# Side-chain replacements in a minibinder against the molybdopterin synthase catalytic subunit

Target, the molybdopterin synthase catalytic subunit from Alphaproteobacteria: MGVRVQTDPFNAGAELKTFSSVQTNAGAVVTFTGIVRDLPDNPLAFMEIEHYPGMTEKALEKICDTAIERWKLADALVIHRYGKLTAGEDIMMVATASKHRKDAFEAAEFLMDYLKSRAPFWKKEHAKDGADWVAQRSEDEDALNRW

Starting binder, 94 residues: QKLPFDTVDELRELLKKRNLEVSEDIAKRILDFVKTALEFAEGPDSPFNVENPSAELSVDGDKVTVRVTFEEDGKEVTYEITYKIDDNKIIPLQ

Backbone model:
């Protein structure tokens, strides 16, 4: 089980290969990589991510242990960046390993739901013009939620 | 549980009384982070299984230290982060 919270970039493909290569009792590996996306109408200058040092790492370790116990995973990996990130950079990745694909998929989704909603990260997007970027994000969410 | 501040305005007034004036954005960032940490520690999906989370704030010159304290498995645990305030920026220190 691996948890890293770091400012430096990581190579998701290399991390996945390393993770997979050390599995001795797994028939399935699932991974997800989150990427900074650019909005065509309001280009992003950068994304700012902060964490609570010590607490964030411990929280991710505990939730990984929960996923391993609940889905009987052979292994789990979570890498999450903080600091200043620009469009196209990888933000985070999750990898899960298990005997059967159902457990690997479900555990990966569980970890992603936690990271997206509950993990102690603070995030802010900074548009290139600065003044209007929050309104445009709200517009995208409103379009999705209005149905 | 009890916070020494609940709103951006309350946090800004607390810091101002200690001779540290911060922008609304900086105060909101600190407040959001503290509330996120407390909600995470206490929330129904929390892996910490904690009781009575609290936060304290201290100021030393241009530095603000936030300490979050709660009980985990019968033991008191404290996490803290120190921010250096530089005009319109906040710089997390260990």
């Amino acid at each position: 089980m691996g948890v890293r919270v770091q400012t430096d970039p990581f190579n998701a493909g290399a991390e996945l290969k390393t993770f997979s290569s050390v599995q001795t009792n797994a028939g399935a590996v699932v991974t997800f990589t989150g990427i900074v996306r650019d909005l065509p109408d309001n280009p992003l200058a950068f994304m700012e991510i902060e964490h609570y040092p010590g607490m964030t790492e411990k929280a991710l370790e505990k939730i990984c242990d929960t996923a391993i116990e609940r889905w009987k995973l052979a292994d789990a990996l979570v890498i999450h960046r903080y600091g200043k990130l620009t469009a196209g950079e990888d933000i985070m990745m999750v990898a899960t390993a298990s005997k059967h694909r159902k457990d690997a998929f479900e555990a990966a989704e569980f970890l992603m739901d936690y990271l997206k909603s509950r993990a102690p990260f603070w995030k802010k997007e900074h548009a290139k013009d600065g003044a209007d970027w929050v309104a445009q994000r709200s517009e995208d969410e409103d379009a999705l939620n209005r149905w | 549980q009890k916070l020494p501040f609940d709103t951006v305005d309350e946090l800004r007034e607390l810091l101002k009384k200690r001779n540290l004036e911060v922008s609304e954005d900086i105060a909101k960032r600190i407040l959001d982070f503290v509330k996120t940490a407390l909600e995470f520690a206490e929330g129904p999906d929390s892996p910490f299984n904690v009781e009575n989370p609290s936060a304290e704030l201290s100021v030393d010159g241009d530095k603000v230290t936030v300490r979050v304290t709660f009980e985990e498995d019968g033991k008191e645990v404290t996490y803290e982060i120190t921010y250096k305030i530089d005009d319109n920026k906040i710089i997390p220190l260990q």

The site combined a helical patch of the target (Met55, Lys58, Ala59, Lys62) with nearby Glu50, Tyr52, Gly54, Arg118, Pro120 and Trp122. The binder covered it with its second helix, the following loop and part of its sheet. All structures and binding effects here were model predictions, and experiments might show otherwise.

## Design 1: p.Arg29Gln and p.Tyr79Glu

Computed scoring placed p.Arg29Gln with p.Tyr79Glu below the current lead, here the starting binder. The binder's helical Arg29 had formed a salt bridge with target Glu50 and lain against Trp122. Its Tyr79, on the third strand, had covered target Gly54 and Met55 and hydrogen-bonded to Lys58. The variant could not be placed reliably, and the setback could have come from losing the charge, the ring or both.

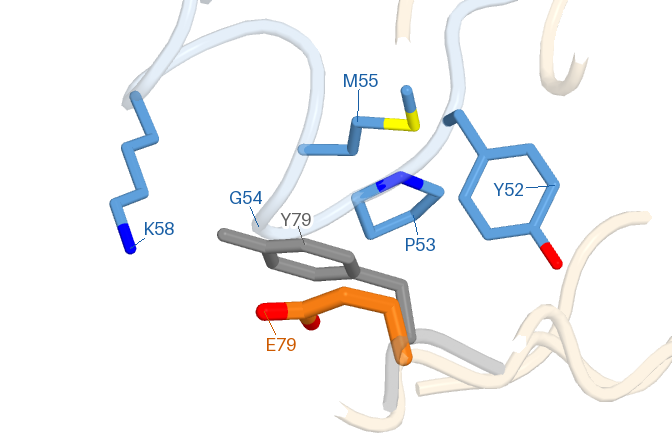
Binder p.Tyr79Glu, laid onto the earlier pose, with the old side chain gray, the new one orange and target Tyr52, Pro53, Gly54, Met55 and Lys58 blue. Here and below, any dashes link polar atoms that lie close in one sampled model; the text goes by what most predictions agree on, which may be fewer bonds.

## Design 2: p.Phe33Asn and p.Ala41Leu

Incorporating p.Phe33Asn and p.Ala41Leu, both in the second helix, was predicted to boost affinity greatly. Binder Asn33 touched target Tyr52, as the phenylalanine had, while Leu41 reached target Met55, where alanine had made no steady contact. Binder Phe40 and Pro47 gained target Arg118 and Ala59, respectively, and binder Thr36 left target Pro120. Leucine plausibly added hydrophobic cover, but neither replacement was tested alone. The pair entered the current lead.

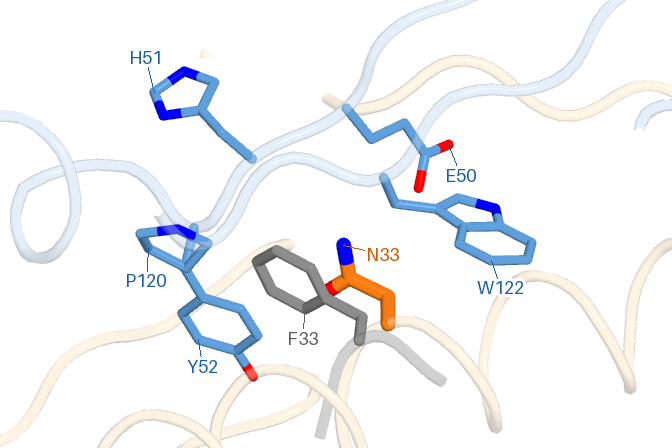
Binder p.Phe33Asn with target Glu50, His51, Tyr52, Pro120 and Trp122.

## Design 3: p.Phe40Leu

In the p.Phe40Leu variant, modelled binding was weaker than in the current lead. From the second helix, binder Phe40 had spanned target Met55, Ala59, Arg118 and Pro120. Leucine fell short of Arg118, and binder Asp45 also stopped resting against that arginine. A new backbone hydrogen bond from binder Tyr79 to target Tyr52 did not compensate, suggesting that this hollow needed the broader ring.

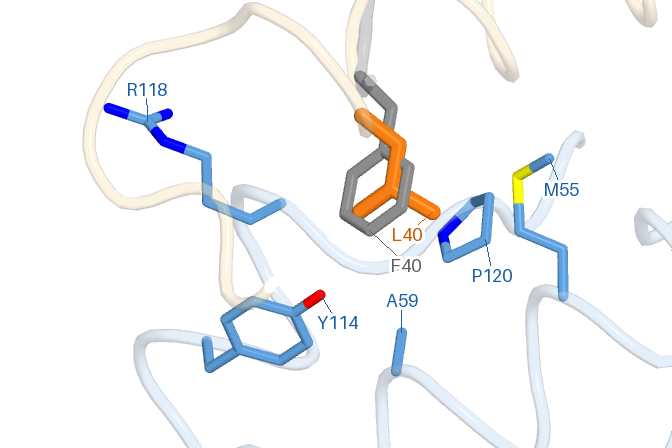
Binder p.Phe40Leu with target Met55, Ala59, Tyr114, Arg118 and Pro120.

## Design 4: p.Gln94Glu

The prediction for p.Gln94Glu was a neutral change. The binder's C-terminal glutamine had hydrogen-bonded to target Tyr82, whereas glutamate found no steady partner. Such a bond at a chain end was probably worth little, since water could replace it. Gln94 was kept.

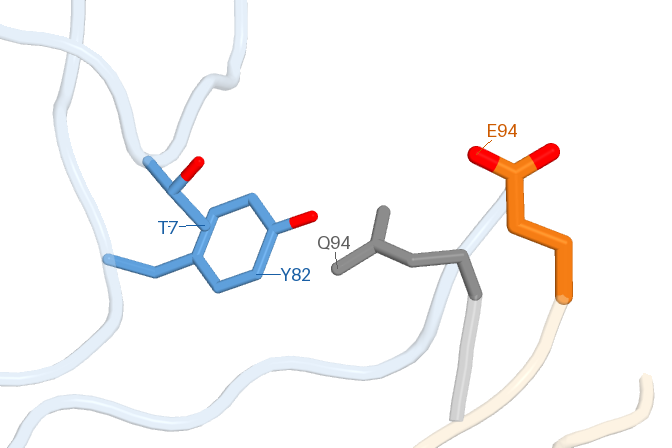
Binder p.Gln94Glu with target Thr7 and Tyr82.

## Design 5: p.Glu72Ile

With p.Glu72Ile applied, predicted binding was sharply reduced. Glu72, on the binder's second strand, had formed a salt bridge with target Lys62. The variant had no dependable bound arrangement, so its contacts were unknown, but an uncharged isoleucine could not have supplied that pairing.

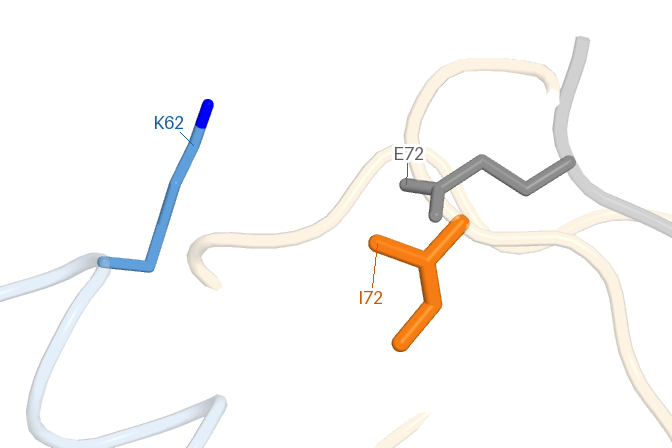
Binder p.Glu72Ile with target Lys62.

## Design 6: p.Ile81Val

Once p.Ile81Val was made, the computed interaction was strengthened. On the binder's third strand, isoleucine had touched target Tyr52 and Pro53, and valine retained only Tyr52. Binder Val66 lost its backbone hydrogen bond to that tyrosine, but the second helix gained contacts: Asn33 with target Trp122, Val34 with Tyr52 and Thr36 with Pro120. Removing a methyl group may have let the helix settle closer. Val81 joined the current lead.

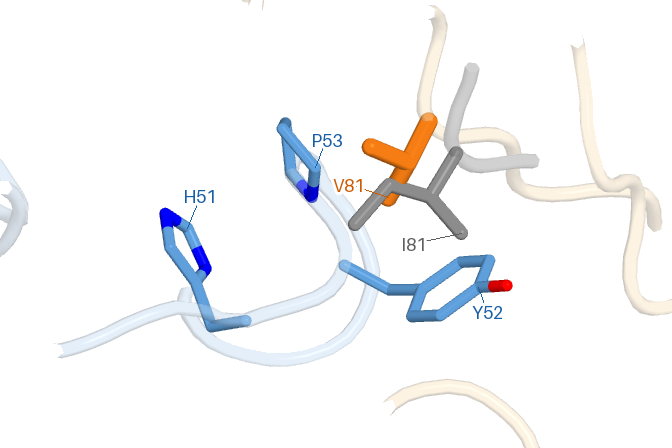
Binder p.Ile81Val with target His51, Tyr52 and Pro53.

## Design 7: p.Glu80Pro

Computed scoring put p.Glu80Pro below the current lead. Binder Glu80, on the third strand, had only grazed target Tyr52 and Pro53, and proline grazed Tyr52 alone. Binder Val66 and Tyr79 gained backbone hydrogen bonds to target Tyr52, and Thr36 met target Trp122. However, binder Arg29 and Asp32 left Trp122, and Asn33 left Tyr52. Proline, which lacks a backbone NH, may have distorted the strand and shifted the fit.

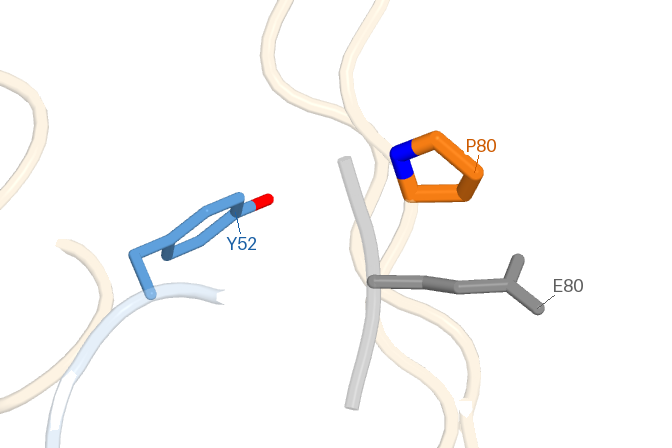
Binder p.Glu80Pro with target Tyr52.

## Design 8: p.Thr36Asn

Incorporating p.Thr36Asn was expected to raise affinity. This helical binder residue exchanged target Pro120 for Trp122, whose ring may have suited a flat, neutral amide. Binder Val66 regained its backbone hydrogen bond to target Tyr52, and Val81 reached target Pro53. Binder Arg29 and Asp32 stopped touching Trp122, and Arg29 no longer lay flush with target Glu50. Asn36 was carried into the current lead.

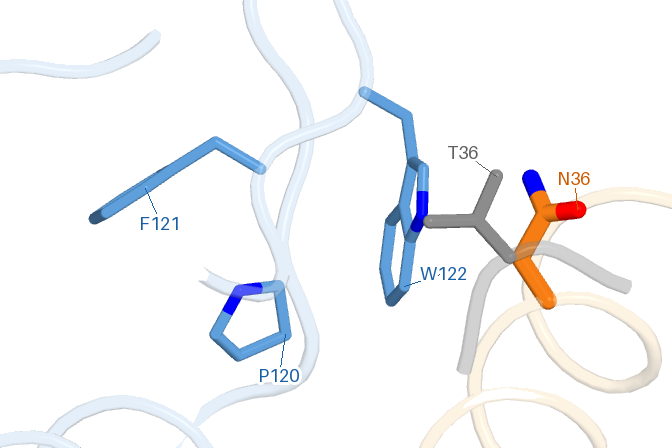
Binder p.Thr36Asn with target Pro120, Phe121 and Trp122.

## Design 9: p.Phe48Leu

In the p.Phe48Leu variant, the predicted association was weaker than in the current lead. From the binder's loop, Phe48 had covered target Met55, Lys58, Ala59 and Lys62. Leucine missed Met55, which binder Ala37 also lost, and the backbone hydrogen bonds of binder Asp45 to target Tyr114 and binder Val66 to target Tyr52 disappeared. Binder Asn33 gained hydrogen bonds to target Glu50 and Tyr52, but covering the methionine apparently mattered more.

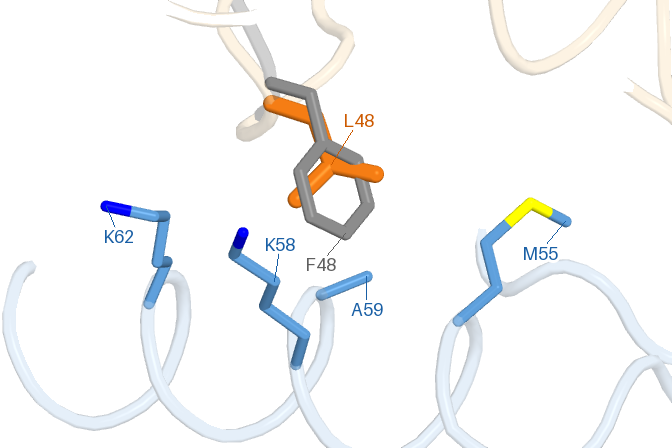
Binder p.Phe48Leu with target Met55, Lys58, Ala59 and Lys62.

## Design 10: p.Pro47Val

For p.Pro47Val, the computed result was a setback. Pro47, in the binder's loop, had rested on target Ala59, Lys62 and Ile63. Valine traded Ile63 for Tyr114, and binder Gln94 lost its hydrogen bond to target Tyr82. The proline ring had perhaps both fitted the target helix and stiffened the loop carrying binder Phe48.

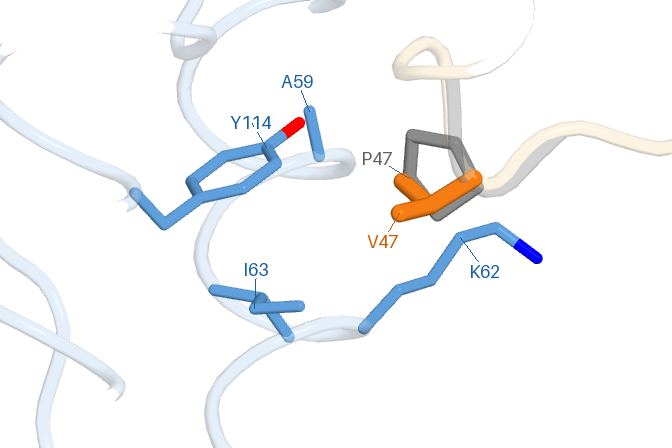
Binder p.Pro47Val with target Ala59, Lys62, Ile63 and Tyr114.

## Design 11: p.Asn36Asp

With p.Asn36Asp applied, modelled binding fell steeply. Binder Asp36 still lay against target Trp122 and even hydrogen-bonded to it, while binder Ala37 lost target Met55 and binder Gln94 lost target Tyr82. Because aspartate and asparagine are nearly alike in shape, charge was the likely cause: stripping water from a carboxylate can cost more than a hydrogen bond repays.

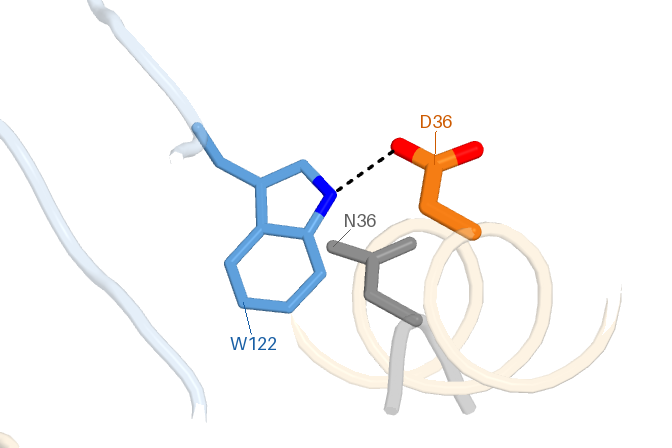
Binder p.Asn36Asp with target Trp122.

## Design 12: p.Asp32Phe and p.Asp45Tyr

Once p.Asp32Phe and p.Asp45Tyr were made, the predicted interaction stayed about level with the current lead. In the binder's helix, Asp32 had had no steady partner, whereas Phe32 reached target Trp122 and Ala143. In its loop, Tyr45 kept the aspartate's backbone hydrogen bond to target Tyr114 and its contact with Arg118. Binder Asn33 gained a hydrogen bond to target Glu50. The contacts did not explain the absence of a gain, and neither replacement was retained.

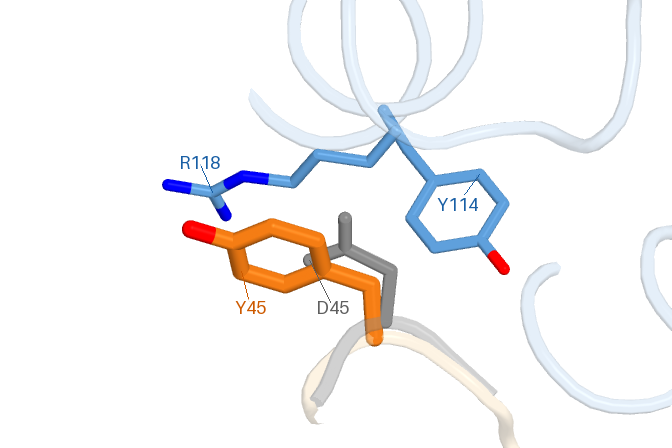
Binder p.Asp45Tyr, with the old binder laid onto the new pose, beside target Tyr114 and Arg118.

## Design 13: p.Leu14Ile

Computed scoring placed p.Leu14Ile about level with the current lead. Neither residue, in the binder's first helix, made steady contact with the target, so little change was to be expected from exchanging such similar side chains. Leu14 remained.

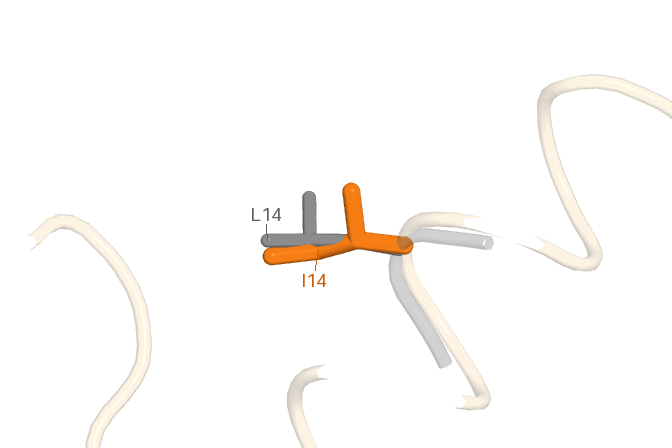
Binder p.Leu14Ile, with no target residue close enough to be drawn.

## Design 14: p.Asp45Tyr

Incorporating p.Asp45Tyr alone was predicted to leave affinity essentially unaltered. The binder's loop again hydrogen-bonded to target Tyr114 and leaned on Arg118. A backbone bond need not depend on the side chain, which probably explained the tolerance, and the negative charge seemed dispensable. Asp45 stayed.

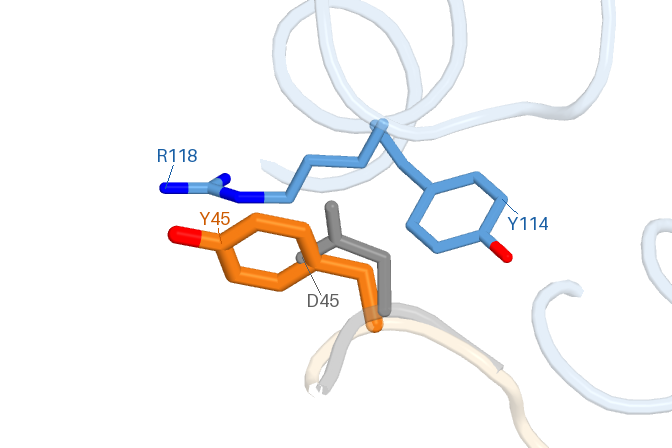
Binder p.Asp45Tyr with target Tyr114 and Arg118.

## Design 15: p.Glu72Asp

In the p.Glu72Asp variant, computed binding was weaker than in the current lead. Aspartate kept the charge but lost the salt bridge to target Lys62, presumably because it was a methylene too short. Binder Ala37 moved from target Met55 to Trp122, binder Pro47 left target Ile63, and binder Asp45 lost its backbone bond to target Tyr114. New hydrogen bonds, from binder Asn33 to target Glu50 and from the binder's Ser46 backbone to target Lys62, did not make up the difference.

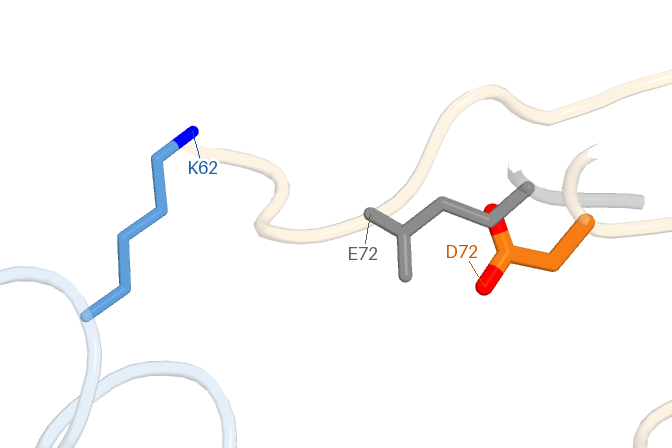
Binder p.Glu72Asp with target Lys62.

## Design 16: p.Asp45Tyr and p.Tyr79Phe

The prediction for p.Asp45Tyr with p.Tyr79Phe was a neutral change. Binder Tyr45 behaved as before. Binder Phe79 covered target Tyr52, Gly54 and Met55, as tyrosine had, and also touched Lys58, while binder Gln94 lost its bond to target Tyr82. Since p.Asp45Tyr alone had been neutral, the hydroxyl of binder Tyr79 appeared unnecessary. The current lead was unchanged.

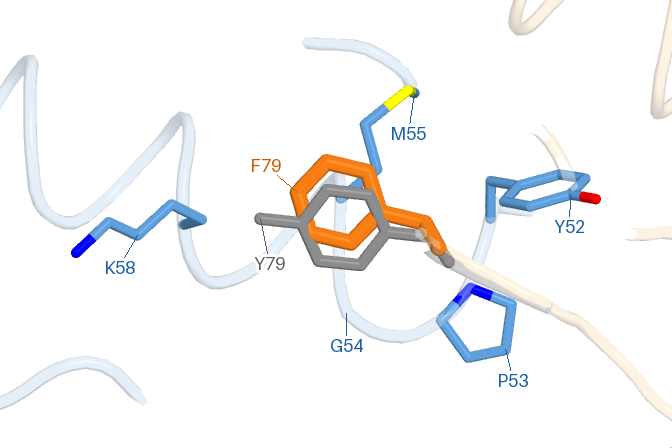
Binder p.Tyr79Phe with target Tyr52, Pro53, Gly54, Met55 and Lys58.

## The resulting binder and the target's preferences

The best binder was design 8, carrying p.Phe33Asn, p.Thr36Asn, p.Ala41Leu and p.Ile81Val. It was predicted to bind far better than the starting sequence, with a confidently modelled interface.

Final sequence: QKLPFDTVDELRELLKKRNLEVSEDIAKRILDNVKNALEFLEGPDSPFNVENPSAELSVDGDKVTVRVTFEEDGKEVTYEVTYKIDDNKIIPLQ

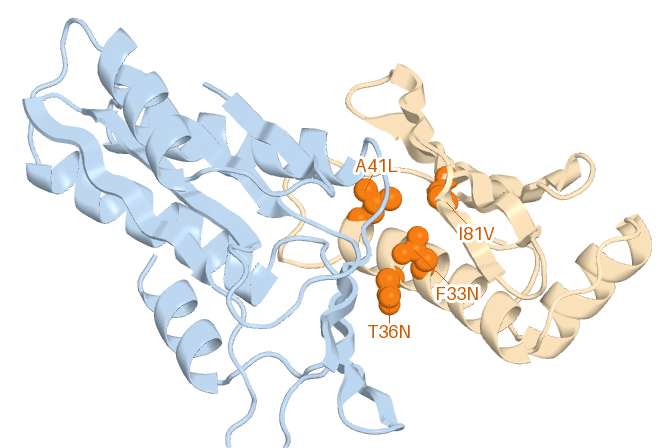
The whole final complex, with the target pale blue, the binder pale orange and side chains that differed from the start as orange spheres.

The predictions favored a hydrophobic center around target Met55 and Ala59, covered by binder Phe40 and Phe48, with Ala37 and Leu41 alongside and Pro47 against the target helix. Around target Tyr52, they favored the smaller valine at binder position 81 and accepted either tyrosine or phenylalanine at 79. Leu41 and Asn33 were supported only as a pair.

Among polar positions, the models preferred neutral asparagine at binder position 36, against target Trp122, and a glutamate at 72, long enough to reach target Lys62. Binder Arg29 paired with target Glu48 and Glu50, although its contribution was never isolated. Binder positions 14, 32, 45 and 94 tolerated the replacements tried.

The predictions argued against shrinking binder Phe40 or Phe48 to leucine, exchanging Pro47 for valine, putting proline at strand position 80, shortening or neutralizing Glu72, and placing a negative charge at position 36.